# Fitting an antibody to a helical patch on an MmcQ/YjbR protein

The surface covered by this antibody Fv is mostly helical, with charged and hydrophobic side chains lying close together. It belongs to an MmcQ/YjbR family DNA-binding protein. All structures and outcomes here come from computational prediction, and real binding may differ.

Target: MSRELVNEICAAQPGAEWSDPWGGGHDCWKIGGKTFAVTGAVGTHVSVKTDSVEMAEFLIETGVAERAAYLHRSWVALPLDSAPDELAHRIRHSYRLVRGALPKKVQATLPSL

Starting binder: VH: QVQLVQSGAEVKKPGSSVKVSCKASGGSIYKYIISWVRQAPGQGLEWMGWILESEVLKNYAQKFQGRVIITADESSNTAYMELNSLKSEDTAVYYCAKPNFRFFVSSSYNKKEEEEIWGQGTMVTVSS VL: DIVLTQTPLSLPVSLGDQASISCRSSQSVVDSFGSSRLHWYLQKPGQSPKLLIYKISNRASGVPDRFSGSGSGTDFTLKISRVEAEDLGVYFCSQVGLGFRITFGAGTKLELK

Predicted structure:
């Protein structure tokens, strides 16, 4: 249920593309070829990008998120049983950060926000 | 340059509520931690809570849990602190502050410092 | 919550004296990432508190070098090498704990003899 909600939120993002890069039940969501959310095969968490390493540390210290393994320190891992509004907010924010960092030419080919 | 300007002094009766505003200029309150601290006359500083609206997060000191509500409004660039069920011991100056976020976390990713900014304080007097 | 105990509560001085203020915490102030979030504030009469020293020993912008902070574990000290009239007021230590819960010491009043 919570994993399905995460996938629904990700799928709703304009131009979002799904993949399973390891063929083993991962949900990897991309915009313009760049990942904005990922849930592992056995995962109880979804990993998303935050504004900065400082913001990621803040979120971890408050207990709402954990270190996202194998990703840059500005990413965090949210429990899949987090409140739906929390999941939606952080996934949408990650999407905007990742989309906004794409080359301008790539951004111009994407559906409107 | 960020500035925080608070609403004016208030006189309240016991059992009532007060809502103090904290308007930011020179930056977006949406992206700041806004912390609320009070000081009773002749007494020390007492943290009440904070809000970080962009992350949909807030925390309250245990003493005020259930009586304090901290909110922020992006459109007016204003944070609010509401304290309910006022008692005479709630007579104090109430401050809002924007701490330097980097001083609260371990990382030194960006070496430039943001200054910590305090509002001017709002006197709330609770008397019969 | 972490209790901060300041000593002395009142510190009478002459201008030019060295002053030393102690802050003792009920437990370690080291966060999950190895940082000690122990700060010092000065509040002059009729003014808002002003950050003086952050993370034990770092002077905030514009703070004169006659102010220094030190300490480790649970014991911390603020020193003023040569007290000036503008240094008079109340000094507070503060810590930022888990969940960014904040506590303050009771304050030390630096005043003229």
């Amino acid at each position: 249920m919570s994993r399905e909600l995460v996938n629904e939120i990700c799928a709703a993002q304009p131009g979002a593309e799904w993949s399973d890069p390891w063929g083993g039940g991962h949900d990897c969501w991309k915009i313009g070829g760049k990942t904005f959310a990922v849930t592992g095969a056995v995962g109880t968490h979804v990993s998303v990008k935050t504004d900065s390493v400082e913001m990621a540390e803040f979120l971890i210290e408050t207990g709402v998120a954990e270190r996202a393994a194998y990703l840059h320190r500005s990413w965090v891992a949210l429990p899949l049983d987090s409140a739906p509004d929390e999941l939606a907010h952080r996934i949408r924010h990650s999407y905007r950060l990742v989309r906004g960092a794409l080359p301008k030419k790539v951004q111009a080919t994407l559906p409107s926000l | 340059q960020v500035q925080l300007v608070q609403s004016g002094a208030e006189v309240k009766k016991p059992g009532s509520s007060v809502k103090v505003s904290c308007k930011a200029s020179g930056g977006s309150i949406y992206k700041y931690i806004i912390s609320w601290v009070r000081q009773a006359p002749g007494q020390g500083l007492e943290w009440m809570g904070w809000i970080l609206e962009s992350e949909v997060l807030k925390n309250y000191a245990q003493k005020f849990q259930g009586r304090v509500i901290i909110t922020a409004d992006e459109s007016s660039n204003t944070a609010y602190m509401e304290l309910n069920s006022l008692k005479s011991e709630d007579t104090a100056v109430y401050y809002c502050a924007k701490p330097n976020f980097r001083f609260f976390v371990s990382s030194s990713y960006n070496k430039k410092e943001e200054e910590e900014i305090w509002g001017q304080g709002t006197m709330v007097t609770v008397s019969s | 919550d972490i209790v901060l105990t300041q000593t002395p509560l009142s510190l009478p001085v002459s201008l030019g004296d060295q002053a030393s203020i102690s802050c003792r915490s009920s437990q370690s102030v080291v966060d999950s990432f190895g940082s000690s979030r122990l700060h010092w504030y000065l509040q002059k009469p009729g003014q808002s508190p002003k950050l003086l020293i952050y993370k034990i020993s770092n002077r905030a912008s514009g703070v004169p070098d006659r102010f220094s902070g030190s300490g480790s574990g649970t014991d911390f000290t603020l020193k003023i090498s040569r007290v000036e009239a503008e240094d008079l007021g109340v000094y507070f230590c503060s810590q930022v704990g888990l969940g960014f819960r904040i506590t303050f010491g009771a304050g030390t009043k630096l005043e003229l003899k």

Residues are numbered sequentially along each chain, and those marked heavy or light belong to the binder. Initially, heavy I33, W50, L52, L57, F101 and V105 gather around target F58, and heavy E55 forms a salt bridge with target R90. The light chain meets target E57, I60, E61 and T62. Each candidate is built on, and compared with, the best design so far, called the incumbent.

## 1. Heavy S106->P

What does a rigid proline do in CDR-H3?

Result: The mutation is predicted to be about neutral, so the starting design stays. Proline lacks an amide hydrogen, and it replaces serine's backbone hydrogen bond to target E57 with packing. Heavy S107 gains a hydrogen bond to the same glutamate, which may compensate.

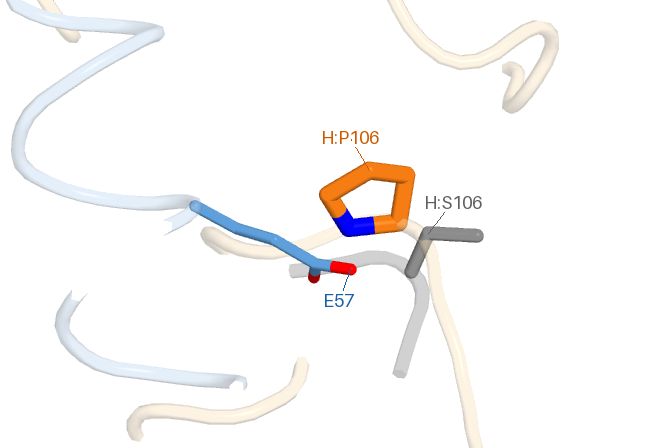
Heavy S106->P beside target E57, with the old side chain gray, the new one orange and target residues blue. Dashes in these pictures mark polar contacts in a single prediction; the text goes by what most predictions agree on, which may be fewer bonds.

## 2. Heavy L57->F

How does an aromatic ring fare at this CDR-H2 position?

Result: It underperforms in silico and is dropped. Leucine rests against target F58 and V64. The candidate's placement is too uncertain to say what phenylalanine touches, so contacts cannot explain the outcome.

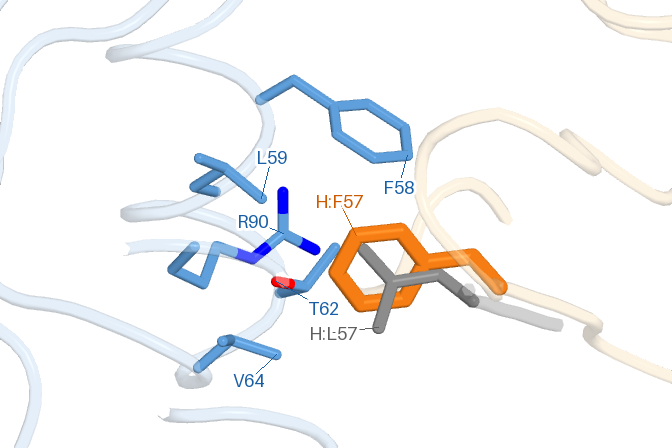
Heavy L57->F with target F58, L59, T62, V64 and R90.

## 3. Light G99->K

What follows when a CDR-L3 glycine becomes lysine?

Result: The predicted effect is positive, making this the incumbent. Both residues only graze target E61 and T62. Hydrogen bonds from heavy S106 to target E57 and from light S32 to target E61 disappear, so contacts do not account for the gain. A positive charge may suit this acidic surface, although lysine forms no salt bridge.

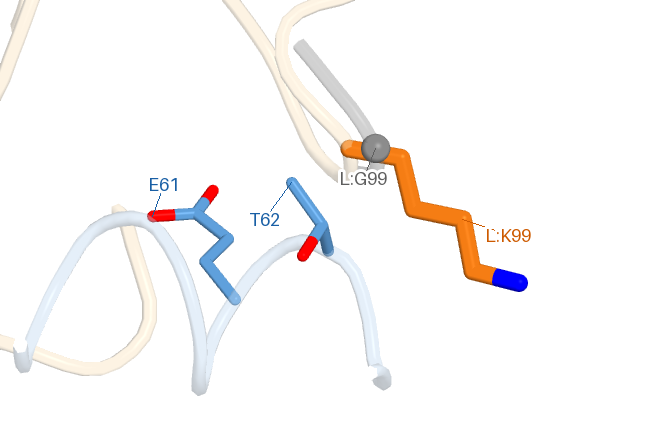
Light G99->K near target E61 and T62.

## 4. Heavy F103->L, light D31->S and light L98->F

How do these changes across CDR-H3, CDR-L1 and CDR-L3 work together?

Result: The combination outperforms in silico, and all three mutations carry forward. Light D31 places a negative charge near target E61, and serine removes that likely repulsion. Light F98 packs against target E61, which leucine hardly reaches. Neither residue at heavy 103 holds a steady contact.

Elsewhere, light K99 gains a backbone hydrogen bond to target E61, heavy R102 meets target E54, and heavy V105 reaches target E57, while some other CDR-H3 contacts fade. No single mutation can take the credit.

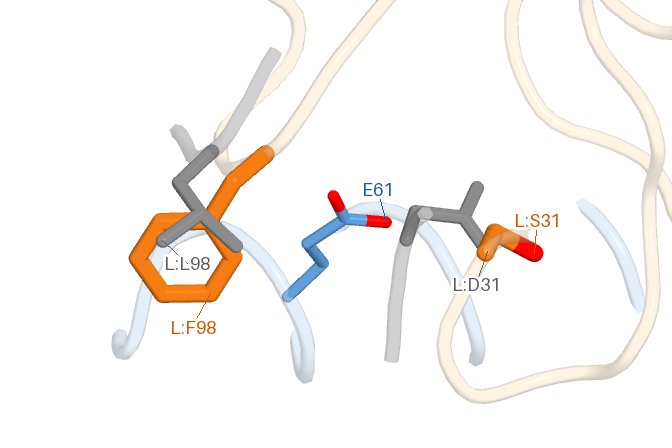
Light L98->F and D31->S around target E61.

## 5. Heavy F104->Y

What comes of adding a hydroxyl to this CDR-H3 ring?

Result: The change is predicted to be deleterious and is set aside. Tyrosine packs against target F58, which phenylalanine only brushes, and heavy S106 and S107 gain backbone hydrogen bonds to target E57. However, heavy R102 loses target E54, and light F98 and K99 lose their hold on target E61. The local gain may cost more elsewhere.

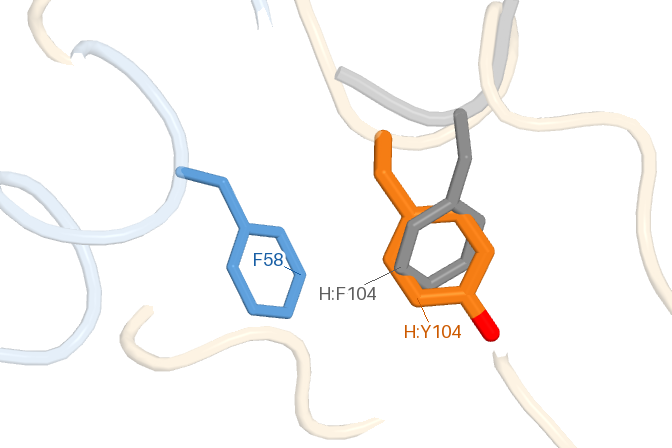
Heavy F104->Y next to target F58.

## 6. Light R37->Y

What happens when tyrosine replaces this CDR-L1 arginine?

Result: The predicted effect is strongly negative, and arginine stays. Its salt bridge to target E61 vanishes, and uncharged tyrosine finds no steady partner. The light F98, light K99 and heavy R102 contacts also go, suggesting that the charge pair helps position the surrounding loops.

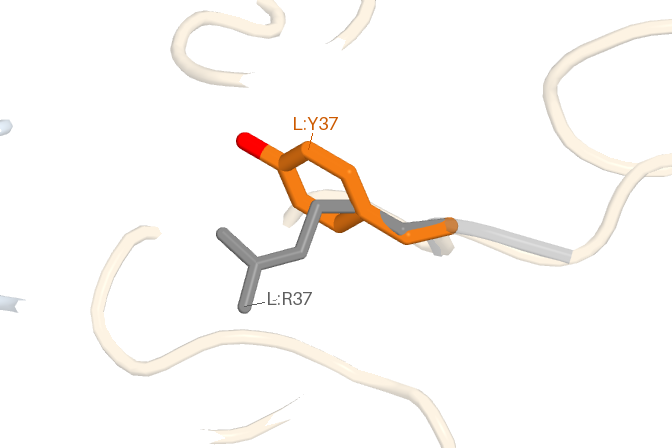
Light R37->Y, with the old binder laid onto the new pose and no target residue near enough to draw.

## 7. Light K99->G

How does glycine compare with lysine now that its neighbours have changed?

Result: Glycine underperforms in silico, so lysine remains. A backbone hydrogen bond to target E61 persists, and light S32 and F33 even gain contacts with that glutamate. Lysine is favored in both backgrounds, perhaps for its charge or because it makes the loop less flexible.

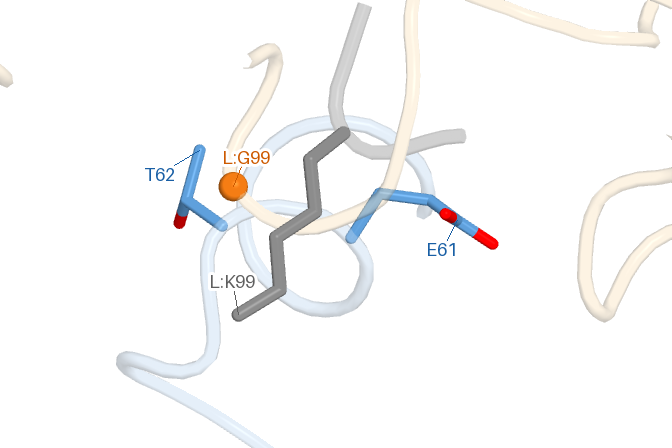
Light K99->G beside target E61 and T62.

## 8. Heavy V105->R

What does a long, positive side chain do here in CDR-H3?

Result: It is predicted to be strongly deleterious and is discarded. Valine nestles against target E54, E57 and F58, whereas arginine makes no lasting contact. Heavy F101 and R102 also lose target E54. Despite the nearby acids, this spot seems to call for compact hydrophobic packing.

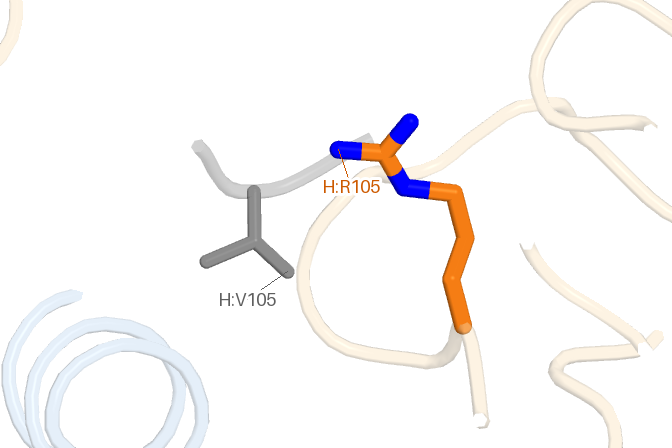
Heavy V105->R, with the old binder superimposed on the new pose and no target residue within drawing range.

## 9. Heavy W50->F, heavy S108->Y and light R37->Y

What is the effect of new rings in CDR-H2, CDR-H3 and CDR-L1?

Result: Together they underperform in silico, and none is kept. Heavy F50, smaller than tryptophan, scarcely reaches target F58. Heavy Y108 loses serine's hydrogen bond to target E54, and light Y37 again gives up the salt bridge to target E61. The light mutation is unfavorable alone, but the heavy mutations cannot be judged separately.

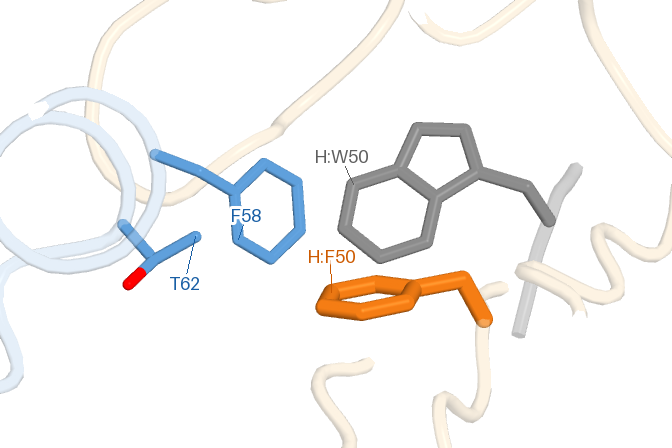
Heavy W50->F with target F58 and T62.

## 10. Heavy S107->R

How does arginine fare in place of this CDR-H3 serine?

Result: The predicted effect is negative, leaving the incumbent unchanged. Serine lightly touches target E57, but arginine settles on no partner, and light F98 loses its packing on target E61. Being near an acid does not guarantee a salt bridge.

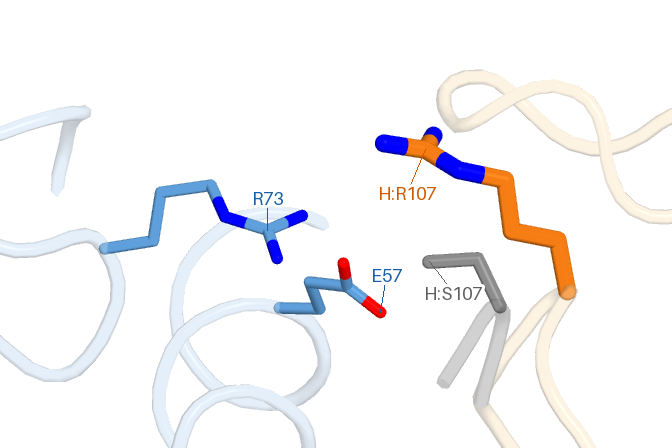
Heavy S107->R with target E57 and R73.

## 11. Heavy L57->F

What does this CDR-H2 mutation do in the current incumbent?

Result: It again underperforms in silico, and leucine is retained. Phenylalanine keeps target F58 and V64 and adds target L59 and T62, but heavy S54 loses its backbone hydrogen bond to target H89. The bulkier ring may displace the loop.

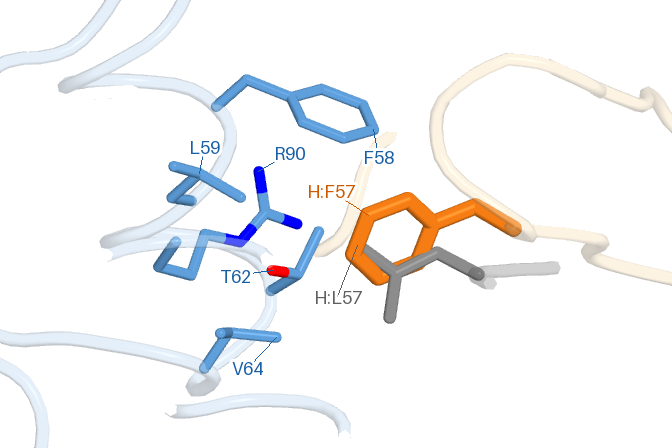
Heavy L57->F among target F58, L59, T62, V64 and R90.

## 12. Heavy Y30->E, heavy F101->I and light F100->Y

What follows from replacing aromatic residues in CDR-H1, CDR-H3 and CDR-L3?

Result: The set is predicted to be deleterious and goes no further. Heavy E30 loses tyrosine's faint touch on target H89. Heavy I101 gives up the ring's packing on target E54, M55 and F58, while light Y100 preserves contact with target F58, E61 and T62. Losing heavy F101 is a plausible cause, though it is not tested alone.

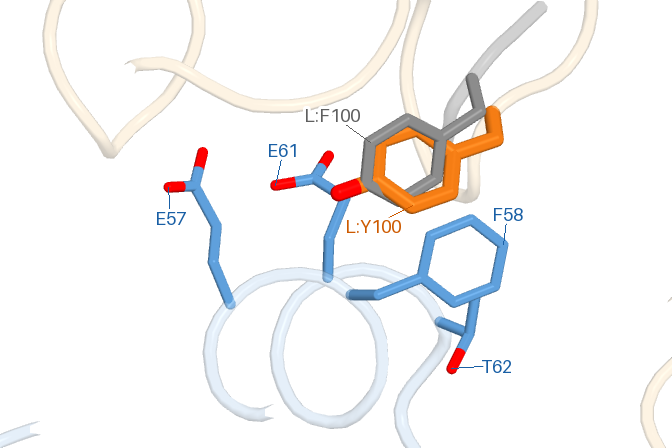
Light F100->Y against target E57, F58, E61 and T62.

## 13. Heavy Y109->R

How does a positive charge fare further along CDR-H3?

Result: This candidate underperforms in silico and is not adopted. Tyrosine has no steady contact, whereas arginine lands near target R73, where like charges probably repel. Heavy L57 also loses target V64, and the heavy R102 and light F98 contacts lapse.

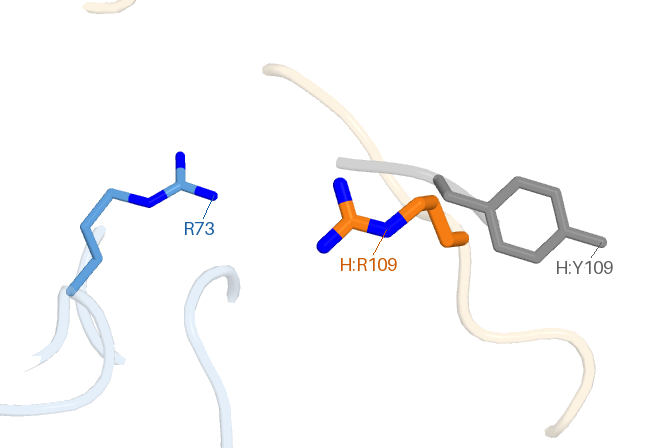
Heavy Y109->R near target R73.

## 14. Heavy L52->F

What does phenylalanine do in place of this other CDR-H2 leucine?

Result: The mutation is predicted to be beneficial and joins the incumbent. Leucine packs against target F58, while phenylalanine spans both target M55 and F58, with no contact lost elsewhere. The ring probably covers this hydrophobic pair more fully.

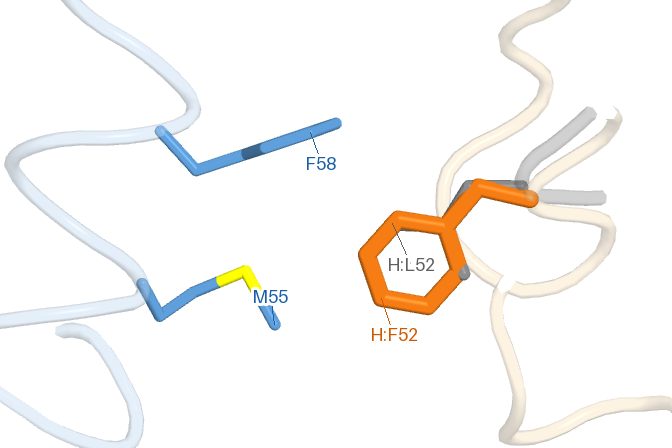
Heavy L52->F against target M55 and F58.

## What this target wants

The best design carries heavy L52->F and F103->L with light D31->S, L98->F and G99->K. It far outperforms the start in silico, though its predicted interface is only moderately confident.

Final binder: VH: QVQLVQSGAEVKKPGSSVKVSCKASGGSIYKYIISWVRQAPGQGLEWMGWIFESEVLKNYAQKFQGRVIITADESSNTAYMELNSLKSEDTAVYYCAKPNFRLFVSSSYNKKEEEEIWGQGTMVTVSS VL: DIVLTQTPLSLPVSLGDQASISCRSSQSVVSSFGSSRLHWYLQKPGQSPKLLIYKISNRASGVPDRFSGSGSGTDFTLKISRVEAEDLGVYFCSQVGFKFRITFGAGTKLELK

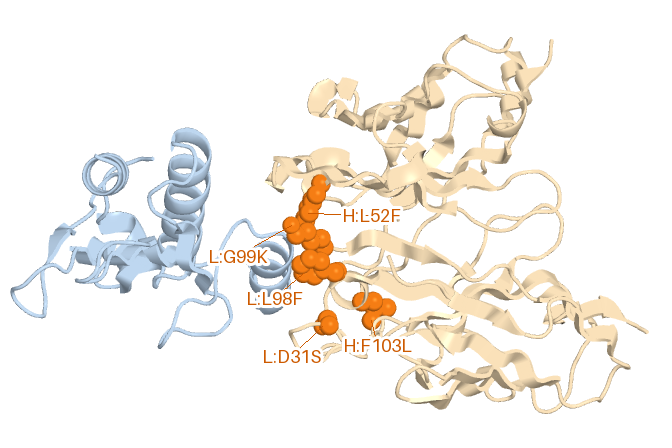
The whole final complex, with the target pale blue, the binder pale orange and side chains that differ from the start as orange spheres.

The predictions favor a hydrophobic enclosure around target F58 and M55: aromatic heavy W50, F52 and F101 and light F100, alongside aliphatic heavy I33, L57 and V105. At target E61, they favor the light R37 salt bridge and lysine at light 99. Light F98 and uncharged light S31 fit here too, although their support comes only from a combined change. Heavy S54, E55 and S108 supply polar contacts to target H89, R90 and E54, respectively.

The predictions disfavor phenylalanine at heavy 57, tyrosine at heavy 104 or light 37, and arginine at heavy 105, 107 or 109. On this surface, a positive charge appears to help only in particular places, and added packing seems most useful when it leaves the surrounding contacts intact.